Reading a nanobody interface against a Bacteroidota HPt domain

The starting design was a nanobody of 121 residues, set against a mostly helical surface of an HPt domain-containing protein from Bacteroidota. All structures and binding changes described here came from a computational model, and none was measured.

Target sequence: MTKSFMEEEIMFNTALLEELGDNHSLLIIMNFFLTSTPKDLKELQEFVAQKNYHEIYKKAHKLKGAVAMLKAHKMVEVLLLLESAAEIDQNMTMVESLVGIFNKMYQVLERQMLEAMAVLKSDLEQNAQKN

Starting nanobody sequence: QVQLQESGGGLVQPGGSLRLSCAASGRTSGVLAASWFRQAPGKEREFVAVAIKFFDKTFYADSVQGRFTVSRDDAKNTVYLQMNSLKPEDTAVYYCAIGQSINGGRLERYWGQGTQVTVSA

This is the structural model for those sequences.
């Protein structure tokens, strides 16, 4: 129940386009995000396995900045909770649950971004042929 | 500018039960978590329980798992801690805390004044 509701609400949207202004810049940012974020997630999992609260907090903070730029507001909320769980609550069951939820949200975001990137690449190719 | 008022503390025998309440007033929008912490004399404040609104989950410290239940009444802006099978080691000042995101940049934690729970053998 709860996971289905959150997955429905973490959808990537076009608000990012409104702030970046052009498709070339958007593609560059999206590609960088998709190539760098899997490493951050792998490191986060390693820090969770080590029960290293300080490194969990730092990685959550870094990821929060990245997903906030993409307007993935529900993912930002999960990372806010994860930061607090690592820093204040210091409860590993809570941390593990939040990391699991975030990983599932990332899989949805990744699919949506890849779909959006394909459209943007097609548009750029058509415009480049006319210009 | 959220204000928290705790109630329900007191003296109870081992094995007894107590229900704490924490009423929130003022700005209550943007609350992501409502939690309980406790602090025994000479010890650091420690996590007890949390209710997370976003995905409707609760989490507990190992020492209270199965004995304590956190719950929320959103209509009253109140969070509860039902404490059962109380032990002398549960003696502490219990604090309610609200995690609130106002501007999206940071989860701010706001704390109540605390209520004393004493479990006397």
């Amino acid at each position: 129940m709860t996971k289905s509701f959150m997955e429905e609400e973490i959808m990537f949207n076009t608000a990012l386009l409104e702030e970046l202004g052009d498709n070339h810049s958007l593609l560059i940012i999206m590609n960088f995000f998709l190539t760098s974020t899997p490493k951050d997630l792998k490191e986060l999992q390693e820090f969770v396995a080590q029960k290293n609260y300080h490194e969990i907090y730092k990685k959550a903070h870094k990821l929060k900045g990245a997903v906030a730029m993409l307007k993935a507001h529900k993912m930002v909320e999960v990372l806010l909770l994860l930061e607090s769980a690592a820093e204040i609550d210091q409860n590993m069951t809570m941390v593990e649950s939040l990391v699991g939820i975030f990983n599932k949200m990332y899989q949805v975001l990744e699919r949506q971004m890849l779909e959006a990137m394909a459209v943007l690449k097609s548009d750029l190719e058509q415009n480049a042929q006319k210009n | 500018q959220v204000q928290l008022q705790e109630s329900g503390g007191g003296l109870v025998q081992p094995g007894g039960s107590l229900r704490l309440s924490c009423a929130a007033s003022g700005r209550t929008s943007g609350v992501l978590a409502a939690s309980w912490f406790r602090q025994a004399p000479g010890k650091e404040r420690e996590f007890v329980a949390v209710a997370i609104k976003f995905f409707d989950k609760t989490f507990y410290a190992d020492s209270v798992q199965g004995r304590f239940t956190v719950s929320r009444d959103d209509a009253k802006n109140t969070v509860y801690l039902q404490m059962n099978s109380l032990k002398p080691e549960d003696t502490a000042v219990y604090y309610c805390a609200i995690g609130q995101s106002i501007n999206g940049g940071r989860l701010e934690r706001y704390w109540g004044q605390g209520t004393q729970v004493t479990v006397s053998a």

Numbering is sequential along each chain and follows no antibody scheme. Of the binder's three loops, CDR1 placed L32 against target E77, L80 and L81, while CDR2 spread V50, I52, F54, F55 and F59 over a largely greasy patch including target V78, L81, M94, L98 and I101. In CDR3, L107 lay on target L80 and L81, and R109 reached target S84, I88 and D89. Framework residues F37, F47 and Y60 met the target around I88, D89 and N91. Each round made substitutions in the baseline, meaning the best design so far, and was compared with it.

Round 1 tried L32N + F59M. L32 had touched target E77, L80 and L81, and F59 had covered target T93, M94 and S97. After these substitutions, the predicted affinity was much lower, and the baseline stayed. The model could not place the variant reliably. A polar amide replacing leucine and a flexible chain replacing a flat ring could each have spoiled hydrophobic packing.

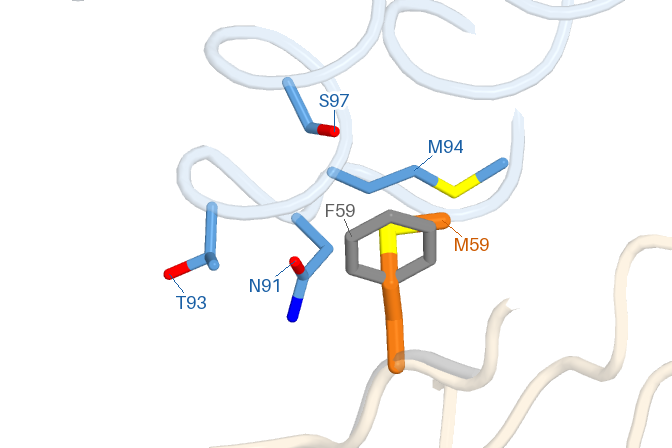
F59M near target T93, M94 and S97, with the variant overlaid on the earlier pose, the old side chain gray, the new one orange and target residues blue. Each close-up shows one of several predicted models, with close polar atoms joined by dashes; only those that persist from model to model count as bonds in the text.

Round 2 tested D56I + R106K. D56 had no consistent partner, and R106 only grazed target Y57 and L80. In this model, the pair appeared to leave binding about the same, and it was not kept. I56 found no partner either, and K106 brushed target L80. Both positions were probably too peripheral to matter much, although binder K53 gained a salt bridge to target E77.

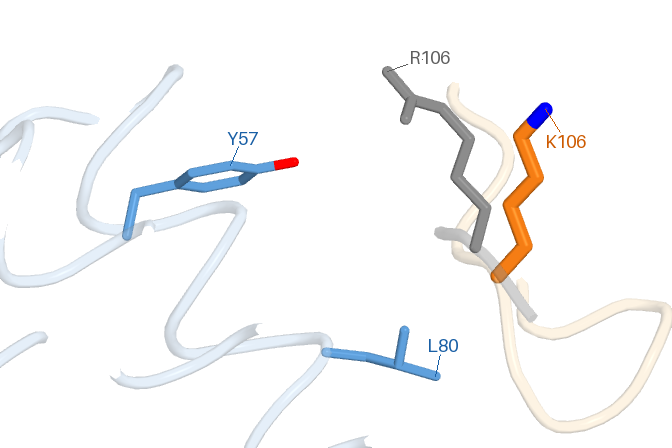
R106K beside target Y57 and L80.

Round 3 introduced L32A + S101R. L32 sat on target E77, L80 and L81, while S101 skimmed L80. With this pair, modelled binding weakened sharply, and the baseline stood. No dependable pose emerged. Alanine may have left a hollow, or the long, charged arginine may have crowded the interface.

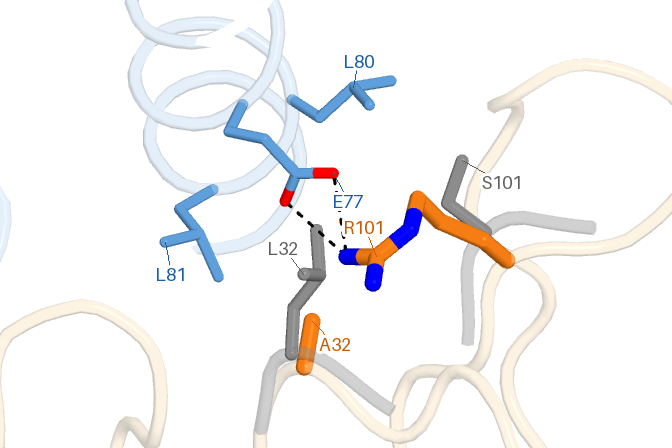
L32A + S101R with target E77, L80 and L81.

Round 4 made the single substitution L107V, at a leucine resting on target L80 and L81. For this binder, it was predicted to hinder binding severely and was dropped. The variant had no trustworthy docked position. Valine is also hydrophobic, but it is shorter and branches next to the backbone, so it probably lacked the reach of leucine.

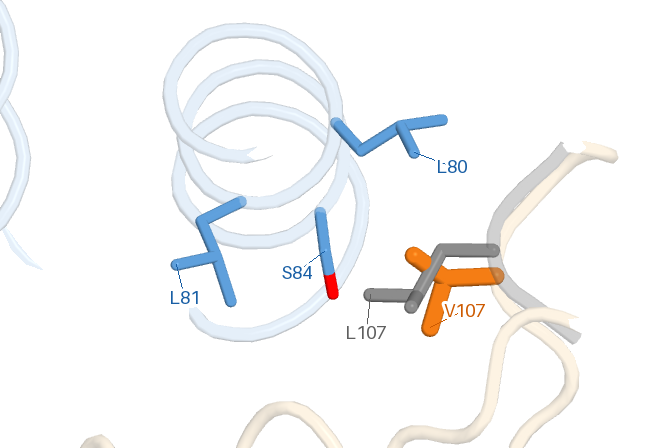
L107V near target L80, L81 and S84.

Round 5 tried I52R + F54R. I52 had contacted target L81 and M94, and F54 had contacted target K74, V78 and M105. The prediction: a far worse binder, leaving the baseline in place. How it would sit remained uncertain. Burying charge is costly, and two arginines were probably ill suited to this mostly nonpolar patch.

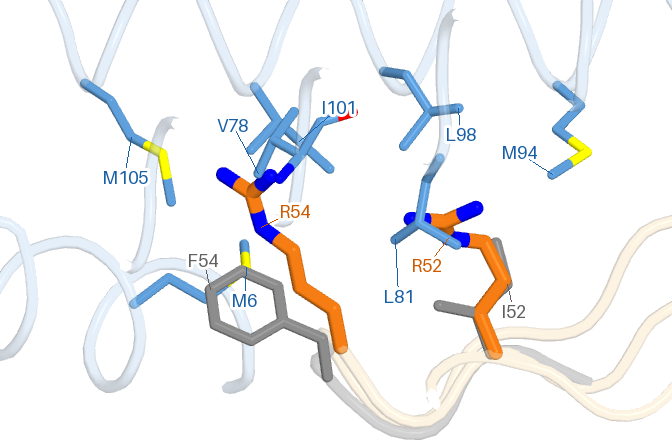
I52R + F54R overlaid on the earlier pose, with target V78, L81, M94 and M105.

Round 6 tested L107G, again at the leucine against target L80 and L81. The variant's predicted affinity sank far below the baseline, and it was discarded. The model settled on no reliable arrangement. Glycine removes the side chain and loosens the backbone, and together with the valine result this suggested that the leucine's bulk mattered.

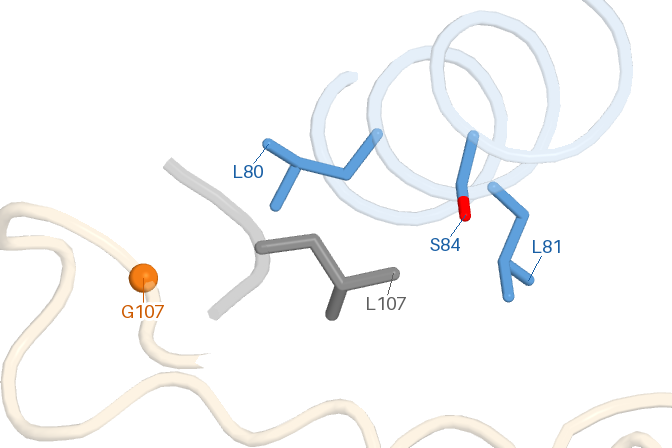
L107G overlaid on the earlier pose, near target L80, L81 and S84.

Round 7 introduced G30N, at a CDR1 glycine with no lasting target contact. After G30N, the computed affinity was much higher, and this became the baseline. N30 formed a hydrogen bond to target E77, which binder K53 and F54 now also reached, while a few other CDR2 contacts shifted. An amide is a natural donor to a carboxylate, and replacing glycine may also have steadied the loop.

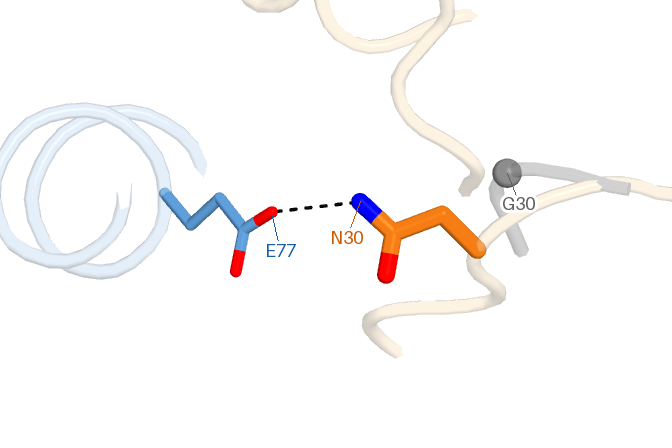
G30N beside target E77.

Round 8 tried N30E + G105S. N30 held the hydrogen bond to target E77, and G105 lightly touched target K64 and L80. In this model, the variant appeared no better or worse at binding, so N30 and G105 stayed. E30 put a negative charge near target E77, while the S105 backbone bonded to target K64. The effects may have cancelled, or much of the benefit at position 30 may have come simply from replacing glycine.

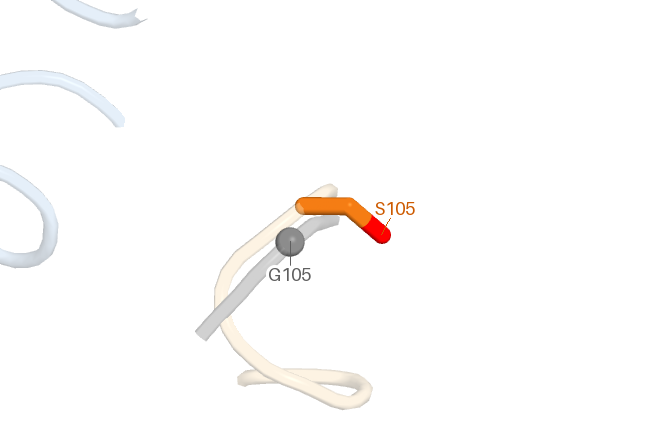
G105S, with no target residue near enough to be drawn.

Round 9 tested I52L + F54L. I52 now touched only target L81, and F54 lay across target E77, V78, L81 and M105. With the two leucines, predicted binding improved, and both entered the baseline. L52 reached target L81 and M94, and L54 settled against target V78, L81 and I101. Binder K53 lost its salt bridge, so a better nonpolar fit seemed to count for more, though neither leucine was tested alone.

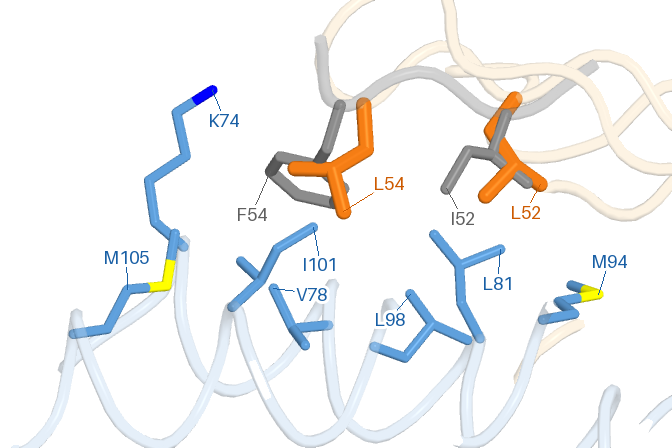
I52L + F54L among target V78, L81, M94 and I101.

Round 10 made L52F + F59E. L52 rested on target L81 and M94, and F59 on target T93, M94 and S97. For this binder, the pair was predicted to hinder binding greatly and was set aside. F52 traded target M94 for L98. E59 formed a hydrogen bond to target S97 but left T93 and M94, and the framework contacts shifted. One polar bond probably could not repay the disturbed packing.

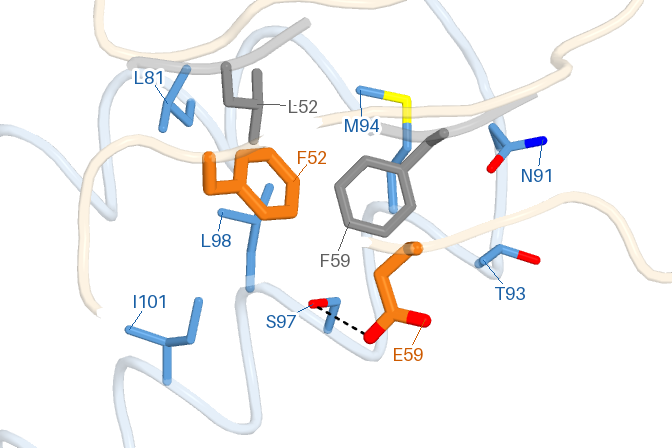
L52F + F59E with target L81, T93, M94, S97 and L98.

Round 11 tried N30R + F55W. N30 bonded to target E77, and F55 touched target M1 and I101. The modelled result: a much worse binder, which was not kept. R30 made a salt bridge with target E77, and binder R109 made one with target D89. W55 retained target I101, but binder L54 lost it. The larger ring may have displaced its neighbour, although this round could not separate the two substitutions.

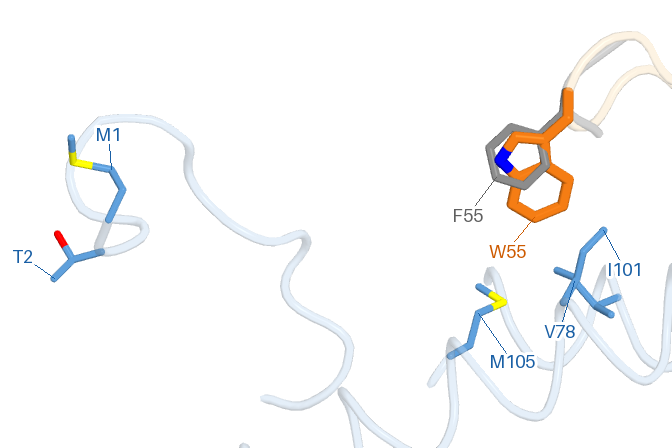
F55W near target M1, V78, I101 and M105.

Round 12 tested F55W alone, replacing the ring that lay on target M1 and I101. The variant's computed affinity fell far below the baseline, which was retained. W55 touched target S4, F5 and I101, while binder L54 came off target L81. Tryptophan was probably too bulky to preserve the surrounding fit. It could account for the previous loss by itself, leaving the effect of N30R unknown.

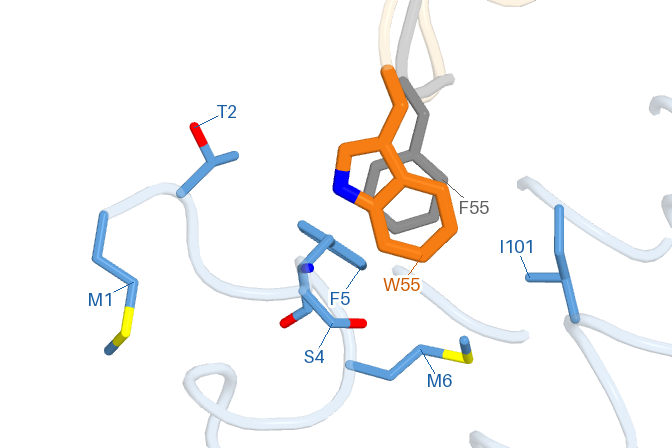
F55W beside target S4, F5 and I101.

Round 13 introduced R106H, where arginine just brushed target L80. After R106H, the predicted affinity was about the same, and the baseline was unchanged. Histidine made the same glancing contact, and binder F55 and R109 each lost a contact at no evident cost. Position 106 apparently did not need a firm positive charge.

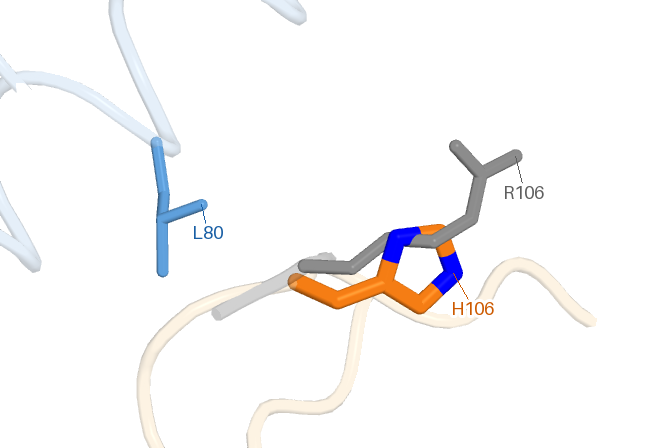
R106H next to target L80.

Round 14 tried F55Y + R106T. F55 contacted target M1 and I101, and R106 skimmed target L80. In this model, the pair appeared to leave the nanobody better at binding, and both were carried forward. Y55 stayed on target I101, and T106 still only grazed L80, so the contacts did not explain the gain. The earlier tolerance at position 106 hinted at tyrosine, which keeps the ring and adds a hydroxyl, but neither substitution was isolated.

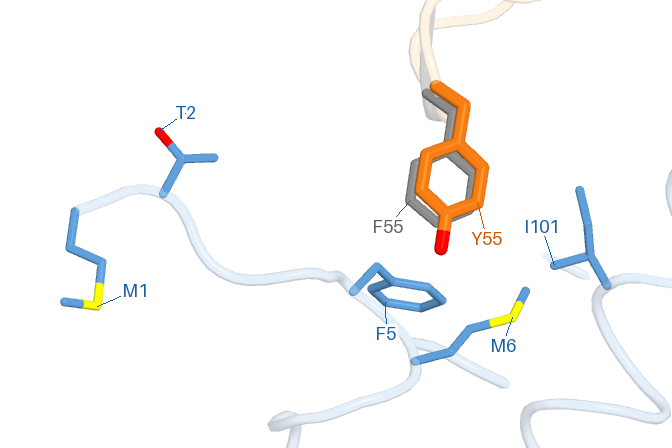
F55Y with target M1, F5, M6 and I101.

Round 15 tested L32V + L54F. L32 lay against target E77 and L81, and L54 against target V78, L81 and I101. With this pair, expected binding weakened greatly, and both leucines were retained. V32 kept the same partners, while F54 left target I101 and reached E77 and M105. Binder K57 also lost target I101, and the G105 backbone lost a hydrogen bond to target K64. Either change of shape may have shifted the binder on the helices.

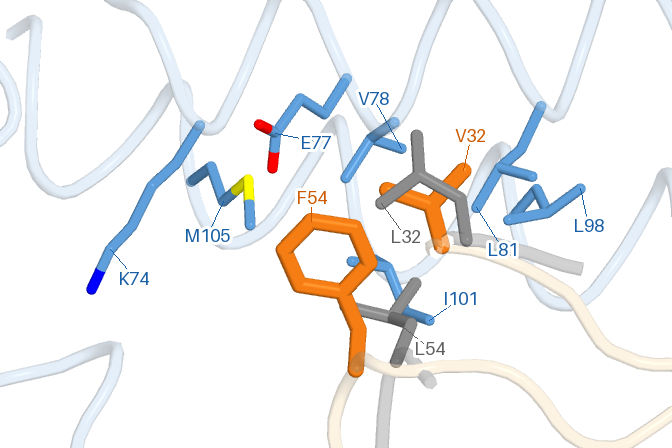
L32V + L54F among target E77, V78, L81, I101 and M105.

Round 16 made Y55I + L107A. Y55 rested on target I101, and L107 on target L80. For this binder, the combination was predicted to hinder binding badly and was dropped. Both new residues kept those partners, but binder L54 and K57 lost target I101, and N30 lost its bond to target E77. The smaller side chains probably supported the neighbouring contacts less well.

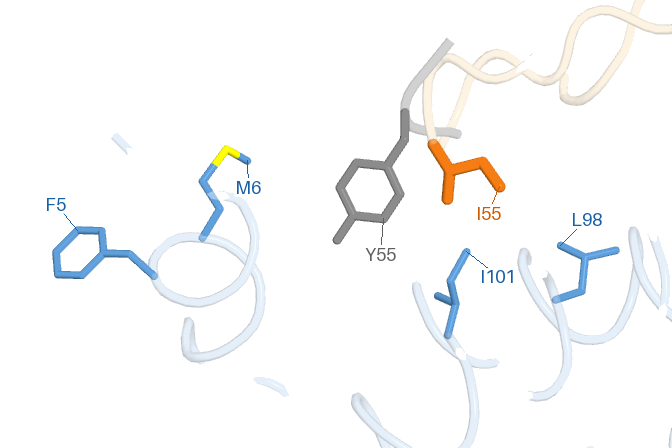
Y55I near target F5, M6, L98 and I101.

Round 17 tried Y55I alone, at the tyrosine against target I101. The prediction: a far worse binder, so tyrosine stayed. I55 still touched target I101, yet binder L54 and K57 again let go of it. Since tryptophan had also fared poorly, the site seemed to suit a single flat ring. This result also meant that the previous round could not establish the cost of L107A.

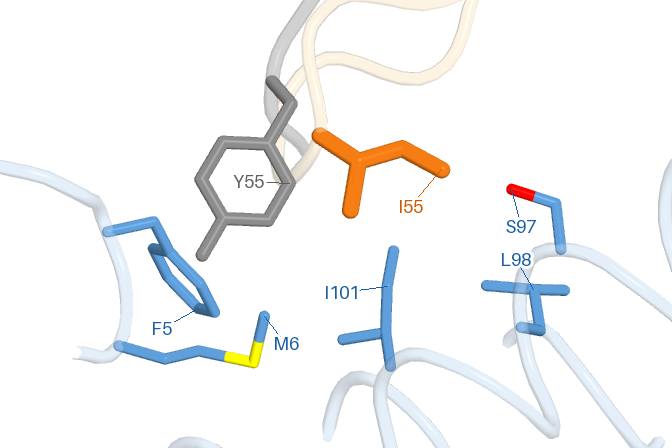
Y55I with target F5, M6, S97, L98 and I101.

Round 18 tested L32V + F59G. L32 touched target E77 and L81, and F59 covered target T93, M94 and S97. The variant's predicted affinity dropped far below the baseline, and it was rejected. No convincing pose was found. Removing the whole ring plausibly exposed the surface around target M94, though valine may have contributed.

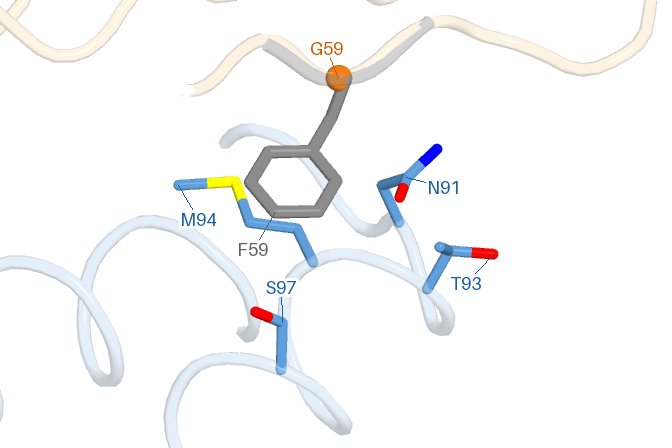
F59G overlaid on the earlier pose, near target N91, T93, M94 and S97.

The best design was the round 14 baseline, carrying G30N + I52L + F54L + F55Y + R106T. Its modelled interface was confident, and it was predicted to bind far better than the start.

Final nanobody sequence: QVQLQESGGGLVQPGGSLRLSCAASGRTSNVLAASWFRQAPGKEREFVAVALKLYDKTFYADSVQGRFTVSRDDAKNTVYLQMNSLKPEDTAVYYCAIGQSINGGTLERYWGQGTQVTVSA

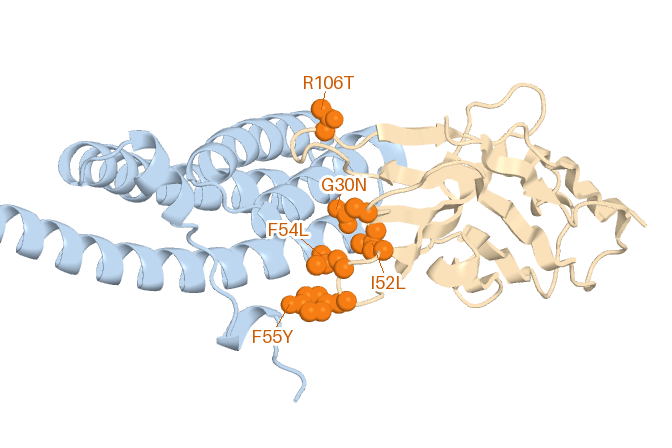
The whole final complex, with the target pale blue, the binder pale orange and side chains that differ from the start as orange spheres.

Against this target, the predictions favored closely fitted hydrophobic side chains with polar contacts at the edges. They favored leucines at binder positions 52 and 54 over target V78, L81, M94 and I101, a single aromatic ring at 55 against target I101, and a full-length leucine at 107 against target L80. L32 and F59 also looked worth keeping, although each was changed only alongside another substitution. Asparagine at 30, facing target E77, gave the largest predicted gain, while position 106 was permissive. The framework contacts and the R109 bond to target S84 were present in the final design but never tested directly.

The predictions argued against shortening L107, against tryptophan or isoleucine at 55 and, on the evidence of paired substitutions, against charges at 52, 54 or 59. Several variants gained salt bridges and still lost predicted affinity, so the model appeared to favor preserving the nonpolar fit over adding charge pairs.